Scientist: The target is bacterial ribose 5-phosphate isomerase B: MKLAIASDHAGFGLKNRILRYLSEKKVDAVDFGADGRDSVDYPDYAIQVAESVSKGTLDRGILICGTGIGMSITANKFPGVRAALCHNAVTAEASRRHNDANVLVLGERVLDEETAVQIVRIWLETDFEAGRHQRRLDKIHAIEKAHPD

Our starting minibinder is: SLSPAAQRFVERMRRILARSTIRDPETLAEAARILGRRAARQNGMSEGEFRRMIGAVEELIAAR

Predicted structure:
């Protein structure tokens, strides 16, 4: 699995904690930044991850900001990206099983580190169920075709 | 002979490469091209300048 990860300044600490977890699990990543806690514009980082996933260069992405809301909005503008803002084990599992989410979004101000790592673990380990869920995804993809930009 | 915009992109890629654990050079080069085309559009780069910019990043990838 080829994984992209990025954060803004508000998600920097959690990004580093998640990177440590990924290293322990031998999951390789492209880290698009941010490099520190100096203020940056979150769309600049979400775009790098979302475009890489949209084009198929990288398989999945993880995006972190203060609440996750802005990262989720930005990433979902890209065709083929299914970004899911998750806040617990239930949403992490459902985002994979039912929605085939290829970008995980987290809010550092919303989650403690233990919960965030649990979400990442479940999200990485849970397979898409397909079936009726694929039919529903096909309807989402039809919207993208009707409004290509 | 890179423009300032192209130099900024190459330096950004240098930092990304330094932080990243993926070793596959083809994956990194493809990511660089995708991001590089966005940078080229935003800065009005010619196709020749884009190719020189990506060539510089590919040298960084090869040197890892």
């Amino acid at each position: 699995m080829k994984l992209a990860i990025a954060s803004d300044h508000a998600g920097f600490g959690l990004k580093n904690r998640i990177l440590r977890y990924l290293s322990e699990k031998k999951v390789d990543a492209v880290d698009f930044g941010a490099d520190g806690r100096d203020s940056v514009d979150y769309p600049d980082y979400a775009i790098q991850v979302a475009e890489s996933v949209s084009k198929g260069t990288l398989d999945r992405g993880i995006l972190i900001c203060g609440t996750g809301i802005g990262m989720s909005i930005t990433a979902n503008k890209f065709p083929g990206v299914r970004a899911a803002l998750c806040h617990n084990a239930v949403t992490a599992e459902a985002s994979r099983r039912h929605n085939d989410a290829n970008v995980l979004v987290l809010g550092e101000r919303v989650l403690d580190e233990e919960t965030a790592v649990q979400i990442v673990r479940i999200w990485l380990e849970t397979d898409f169920e397909a079936g009726r869920h694929q039919r529903r995804l096909d309807k989402i993809h039809a919207i993208e075709k009707a409004h290509p930009d | 002979s890179l423009s300032p915009a192209a130099q900024r992109f190459v330096e950004r890629m240098r930092r990304i490469l330094a932080r990243s654990t993926i070793r596959d050079p083809e994956t990194l080069a493809e990511a660089a091209r995708i991001l590089g085309r966005r940078a080229a559009r935003q800065n009005g780069m010619s196709e020749g300048e884009f190719r020189r910019m990506i060539g510089a990043v590919e040298e960084l990838i090869a040197a890892r």

Colleague: All structures and binding outcomes here are computed predictions, not measurements.

Scientist: Is the T21I candidate predicted to bind more strongly than our starting baseline?

Colleague: No, more weakly. In the binder's loop, T21 rests against target D28 and hydrogen-bonds to the backbone of target A29. Isoleucine keeps the backbone-to-backbone bond but loses the additional bond to A29, touching target L19 and S23 instead of D28. The missing hydroxyl may cost more than a new salt bridge from binder R23 to D28 repays.

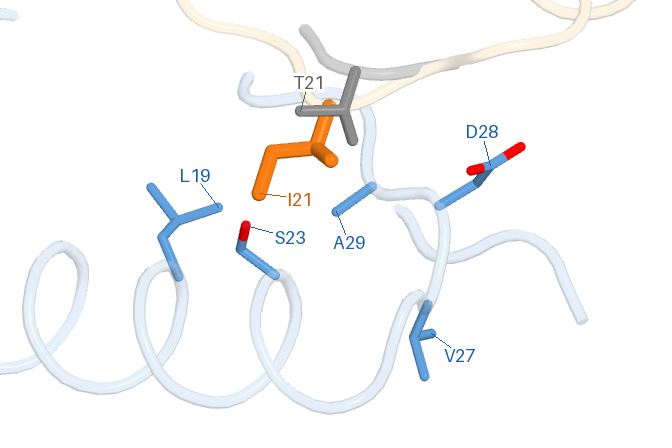
T21I, with the old side chain gray, the new one orange, and target L19, S23, D28 and A29 blue. In every panel, a dashed line is a polar contact in that particular model; the description keeps to bonds found in a majority of the models.

Scientist: Any binding benefit from T27I with L35M?

Colleague: None, the pair is a large predicted liability. In the binder's second helix, T27 hydrogen-bonds to target K2, while L35 lies against target F32 and Q48. The candidate cannot be placed reliably on the target, so there are no new contacts to explain the fall.

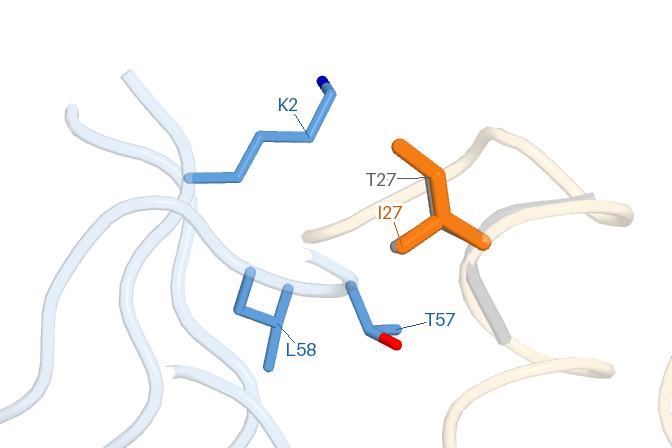
T27I beside target K2, T57 and L58.

Scientist: If we introduce L35H, should we expect the binder to improve?

Colleague: Yes, improvement is expected, and this becomes the baseline. Histidine keeps leucine's contacts with target F32 and Q48, adding hydrogen bonds to the target's Q48 backbone and S52. A ring that can both pack and hydrogen-bond seems to suit this partly polar patch.

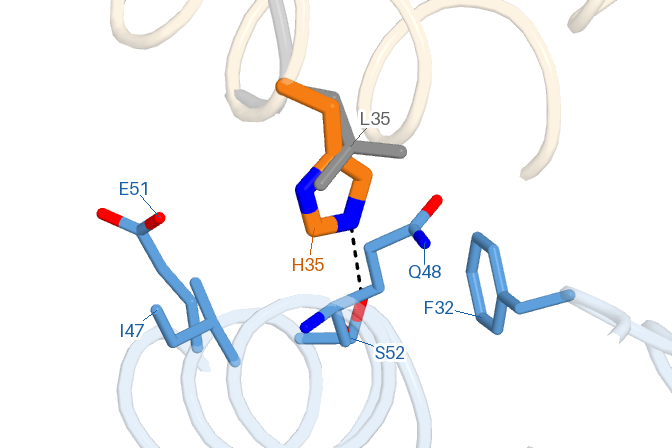
L35H among target F32, Q48 and S52.

Scientist: Are R15P, S20A and E30M together expected to enhance or reduce affinity?

Colleague: They are expected to reduce it sharply. Proline removes the first helix's salt bridge to target D35 and may distort that helix. Alanine in the loop still touches target V30 but loses the hydrogen bond to target D31's backbone. In the second helix, methionine only grazes target T57, where glutamate sits closely. Hydrogen bonds from binder R19 and I22 to the backbones of target F32 and A29 also disappear.

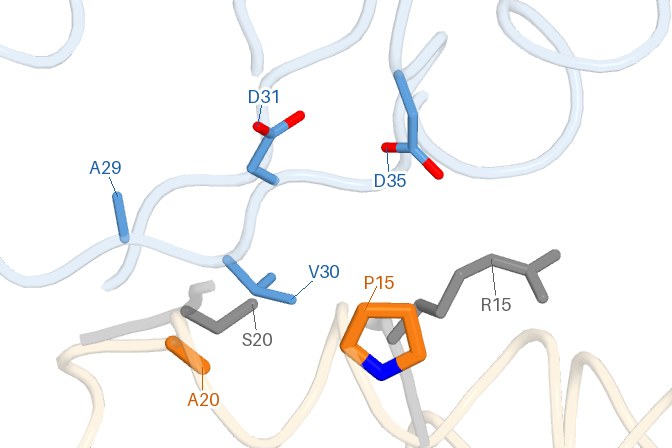
S20A and R15P with target V30, D31 and D35.

Scientist: Would swapping the baseline for a candidate with S20Y and R38H improve our hit?

Colleague: No, that is a major predicted setback. Tyrosine bonds to the target backbone at A29 and V30 instead of D31. In the second helix, histidine touches target Q48, giving up arginine's contact with target I47 and salt bridge to E51. The binder shifts: its R12 pairs with target D31, but its R15 and I16 lose target D35 and F32. Either edit could drive that movement.

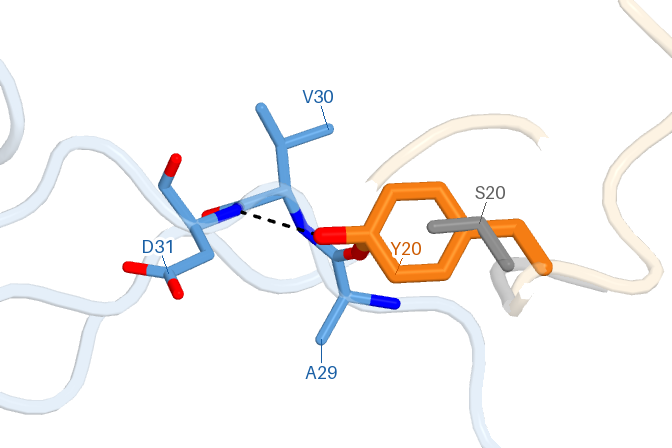
S20Y near target A29, V30 and D31, with the old binder laid onto the new pose.

Scientist: Is S20A alone predicted to give a stronger binder than the baseline?

Colleague: No, an equivalent one, so serine stays. Alanine keeps the contact with target V30 and loses the bond to target D31. Binder R19 and I22 again lose their bonds to the target's F32 and A29 backbones. These losses appear tolerable, which points to R15P, E30M or the combination in the earlier triple edit.

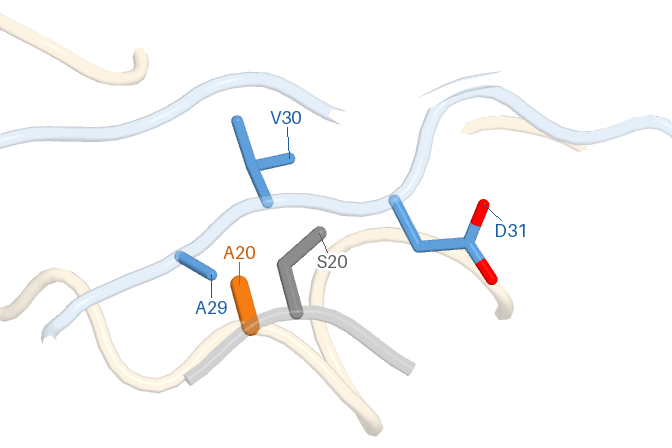
S20A beside target A29, V30 and D31.

Scientist: Any binding benefit from T21N, I22V and I34Y?

Colleague: None, they are a serious liability in the prediction. In the loop, asparagine keeps only the backbone-to-backbone bond with target A29 and touches target S23, while the smaller valine loses target K2 and its own bond to A29. Tyrosine, in the second helix, stays against target E51 and K55 and adds a hydrogen bond to E51. The loop's losses may outweigh that gain, but the effects cannot be separated.

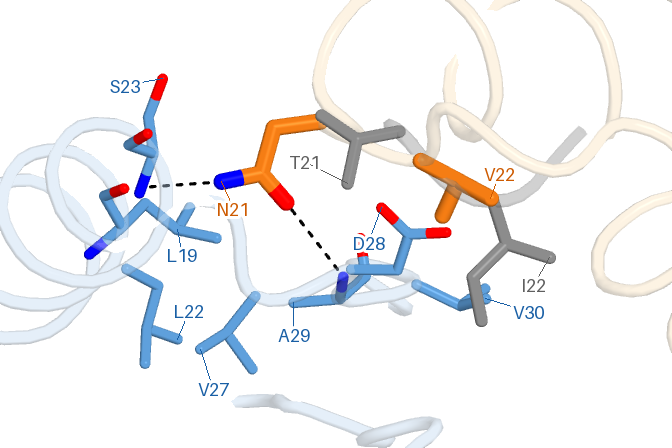
I22V and T21N with target S23, D28, A29 and V30.

Scientist: If we introduce R15Y, I16K and T27E, should we expect improvement?

Colleague: No, expect a steep decline. The original residues contact target D35, F32 and K2, respectively, and the candidate has no dependable bound arrangement. Removing a salt-bridging arginine and putting a charge beside aromatic F32 are plausible causes.

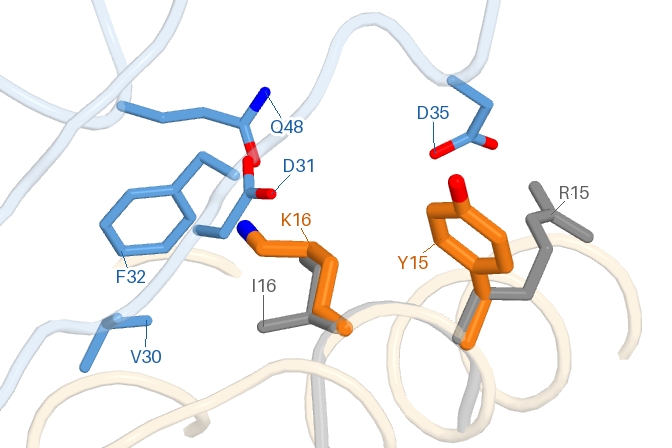
I16K and R15Y laid onto the earlier design's pose, near target F32 and D35.

Scientist: Should S20R, T21N and R38S enhance or reduce affinity?

Colleague: A large reduction is expected. Binder S20 and T21 hydrogen-bond to the target backbone, and binder R38 pairs with target E51. No trustworthy placement emerges with their replacements. Since alanine is tolerated at position 20, losing that hydroxyl is unlikely to be the whole explanation.

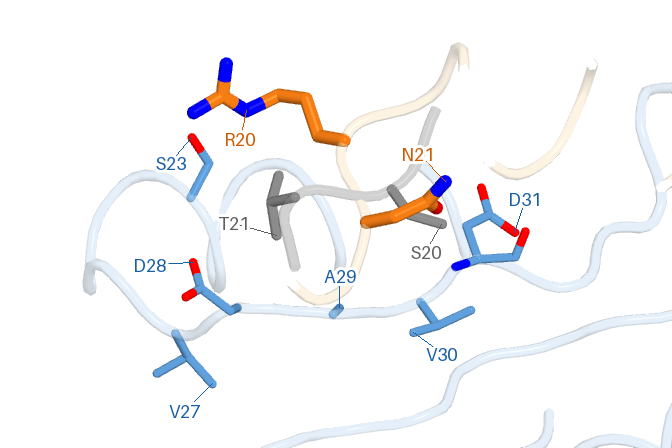
S20R and T21N laid onto the earlier design's pose, near target A29, V30 and D31.

Scientist: Would moving to D24E with L28F improve our hit?

Colleague: No, it is a predicted setback. Glutamate preserves the loop's salt bridge to target K2, and phenylalanine in the second helix presses against target V30, which leucine only brushes. Binder I22 loses its backbone bond to target A29, but that also happens harmlessly with S20A, so the contacts leave this decline unexplained.

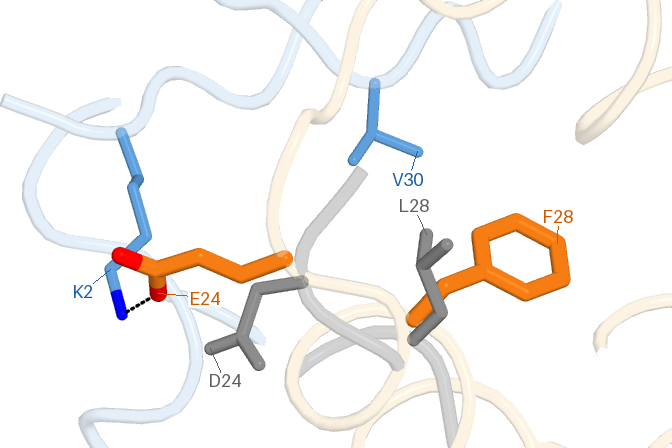
D24E and L28F with target K2 and V30.

Scientist: Is the candidate with I16N and R19K a stronger binder than the baseline?

Colleague: No, it is predicted to be far weaker. In the first helix, I16 covers target F32, while R19 forms salt bridges with target D31 and D35 and bonds to the nearby backbone. The candidate's placement is uncertain. Asparagine may be too polar for F32, and lysine, though still positive, may not reproduce arginine's spread of hydrogen bonds.

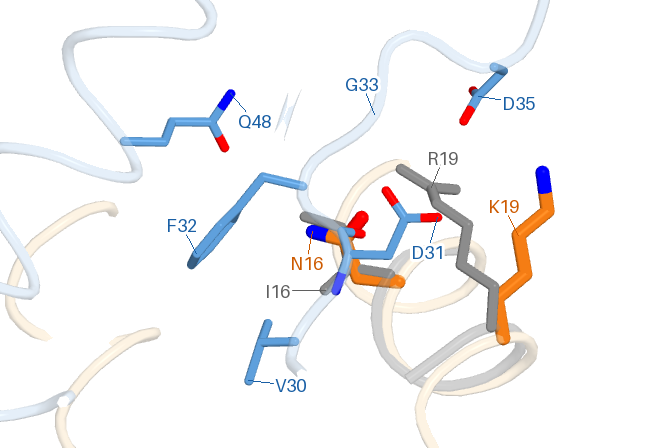
R19K and I16N laid onto the earlier design's pose, near target D31, F32 and D35.

Scientist: Any binding benefit from I16V with I22Y?

Colleague: Yes, a large predicted benefit, and both edits join the baseline. Valine still meets target F32. Tyrosine retains isoleucine's contacts with target K2, D28, A29 and V30, including the backbone bond. Binder R19 and I34 gain packing against target D35 and T57, respectively, while binder T27 leaves K2. An aromatic ring may fill the loop's site better, though neither edit is tested alone.

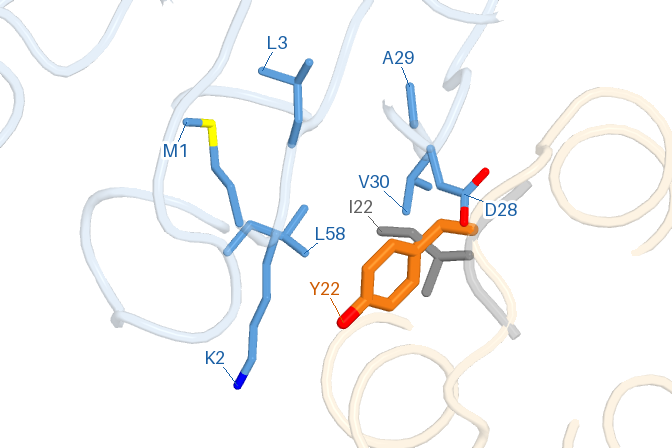
I22Y among target K2, D28, A29 and V30.

Scientist: If we introduce R19M and A31S, should the binder improve?

Colleague: No, expect a severe decline. Methionine lacks the charge that pairs binder R19 with target D31 and D35. Serine adds polarity in the second helix, where alanine scarcely reaches target T57. Losing the charge seems the likelier cause, but there is no reliable complex to confirm it.

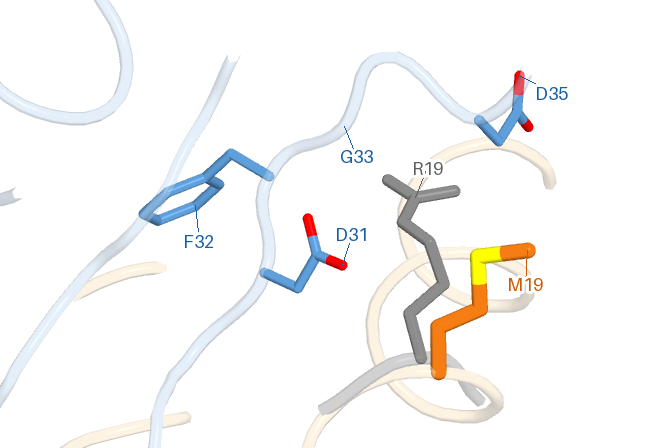
R19M laid onto the earlier design's pose, near target D31 and D35.

Scientist: Are R12H, Y22F and A39V expected to enhance or reduce affinity?

Colleague: They are expected to enhance it, and all three enter the baseline. In the first helix, R12 has no consistent partner, whereas histidine touches and hydrogen-bonds to target Q48. Phenylalanine keeps tyrosine's contacts, suggesting the hydroxyl is dispensable. Position 39, in the second helix, makes no lasting target contact either way. The Q48 bond is a plausible contributor, but its effect is not isolated.

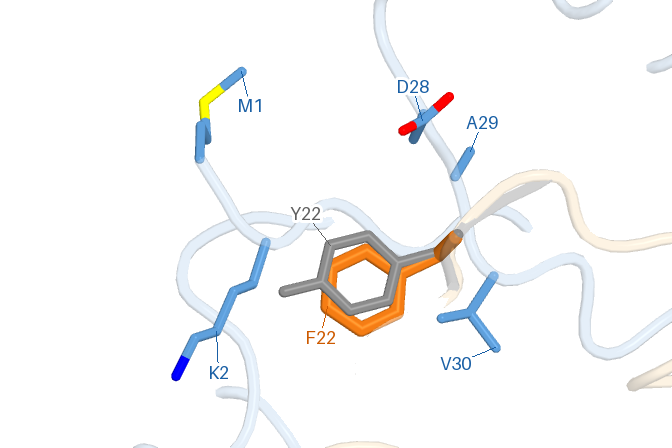
Y22F among target K2, D28, A29 and V30.

Scientist: Would swapping in T21S and L28V improve our hit?

Colleague: No, a large setback is predicted. Serine keeps the backbone pairing with target A29 but trades threonine's additional A29 bond for one to target D28. Binder L28 sits against target V30 in this baseline, and the shorter valine hardly reaches it. Binder F22 also loses its K2 and D28 contacts and its A29 bond, suggesting a less well seated loop.

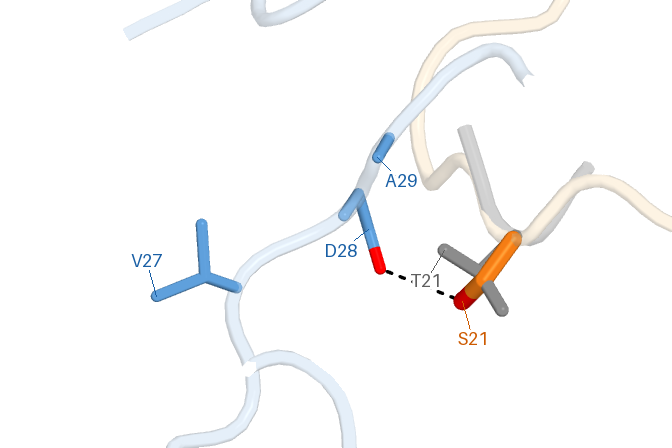
T21S beside target V27, D28 and A29.

Scientist: Is the candidate with R15K, R19Q and I34V a stronger binder than the baseline?

Colleague: No, its modelled binding is much weaker. Lysine preserves the salt bridge to target D35. Glutamine still hydrogen-bonds to target D31 but loses arginine's salt bridges to D31 and D35. Valine keeps target E51 and K55 but loses target T57, as does binder T27. The missing charge at position 19 is a reasonable suspect, alongside the reduced packing.

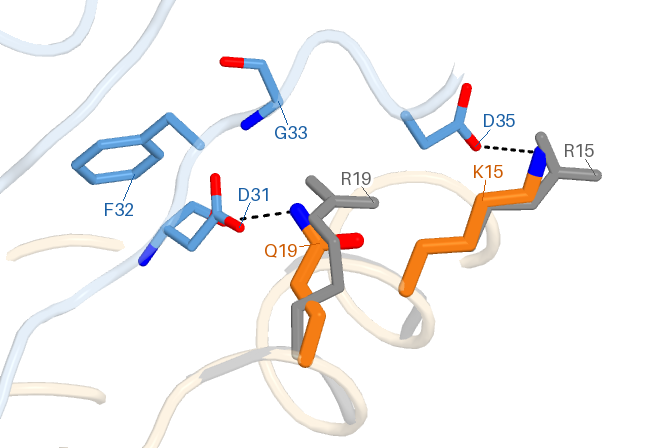
R19Q and R15K with target D31 and D35.

Scientist: Which design comes out best overall?

Colleague: The one carrying R12H, I16V, I22F, L35H and A39V. Its predicted binding is far better than the start's, and its interface is confidently modelled: SLSPAAQRFVEHMRRVLARSTFRDPETLAEAARIHGRRVARQNGMSEGEFRRMIGAVEELIAAR

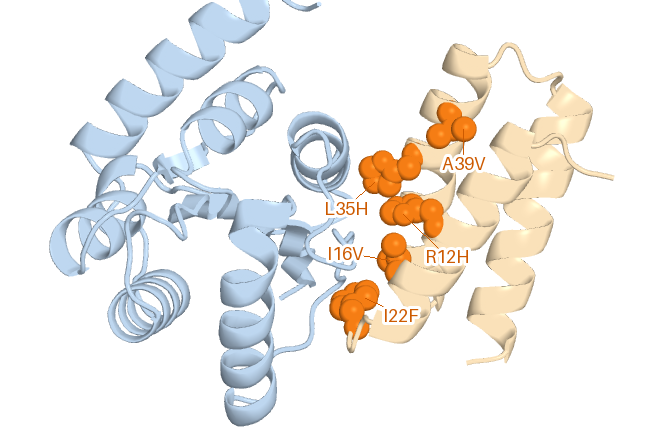
The whole final complex, with the target pale blue, the binder pale orange, and side chains that differ from the start as orange spheres.

Scientist: What does this target want from a binder?

Colleague: The predictions favor a loop lying along target D28 to D31, with threonine at binder position 21 bonding to A29 and an aromatic ring at 22 reaching target K2 and V30. Position 20 accepts serine or alanine.

In the first helix, they favor arginine at 19 for target D31 and D35, a positive charge at 15, and a branched hydrophobic residue at 16 against target F32. Histidine at 12 offers a bond to target Q48.

In the second helix, histidine at 35 is the one gain traced to a single edit, combining packing with hydrogen bonds to target Q48 and S52. Around it, the best design keeps L28 against target V30, I34 against target E51, K55 and T57, and R38 paired with E51.

The predictions argue against isoleucine at 21. Less certainly, because these edits come in groups, they also disfavor replacing binder R19 or R38, proline at 15, polar residues at 16, and bulky ones at 20.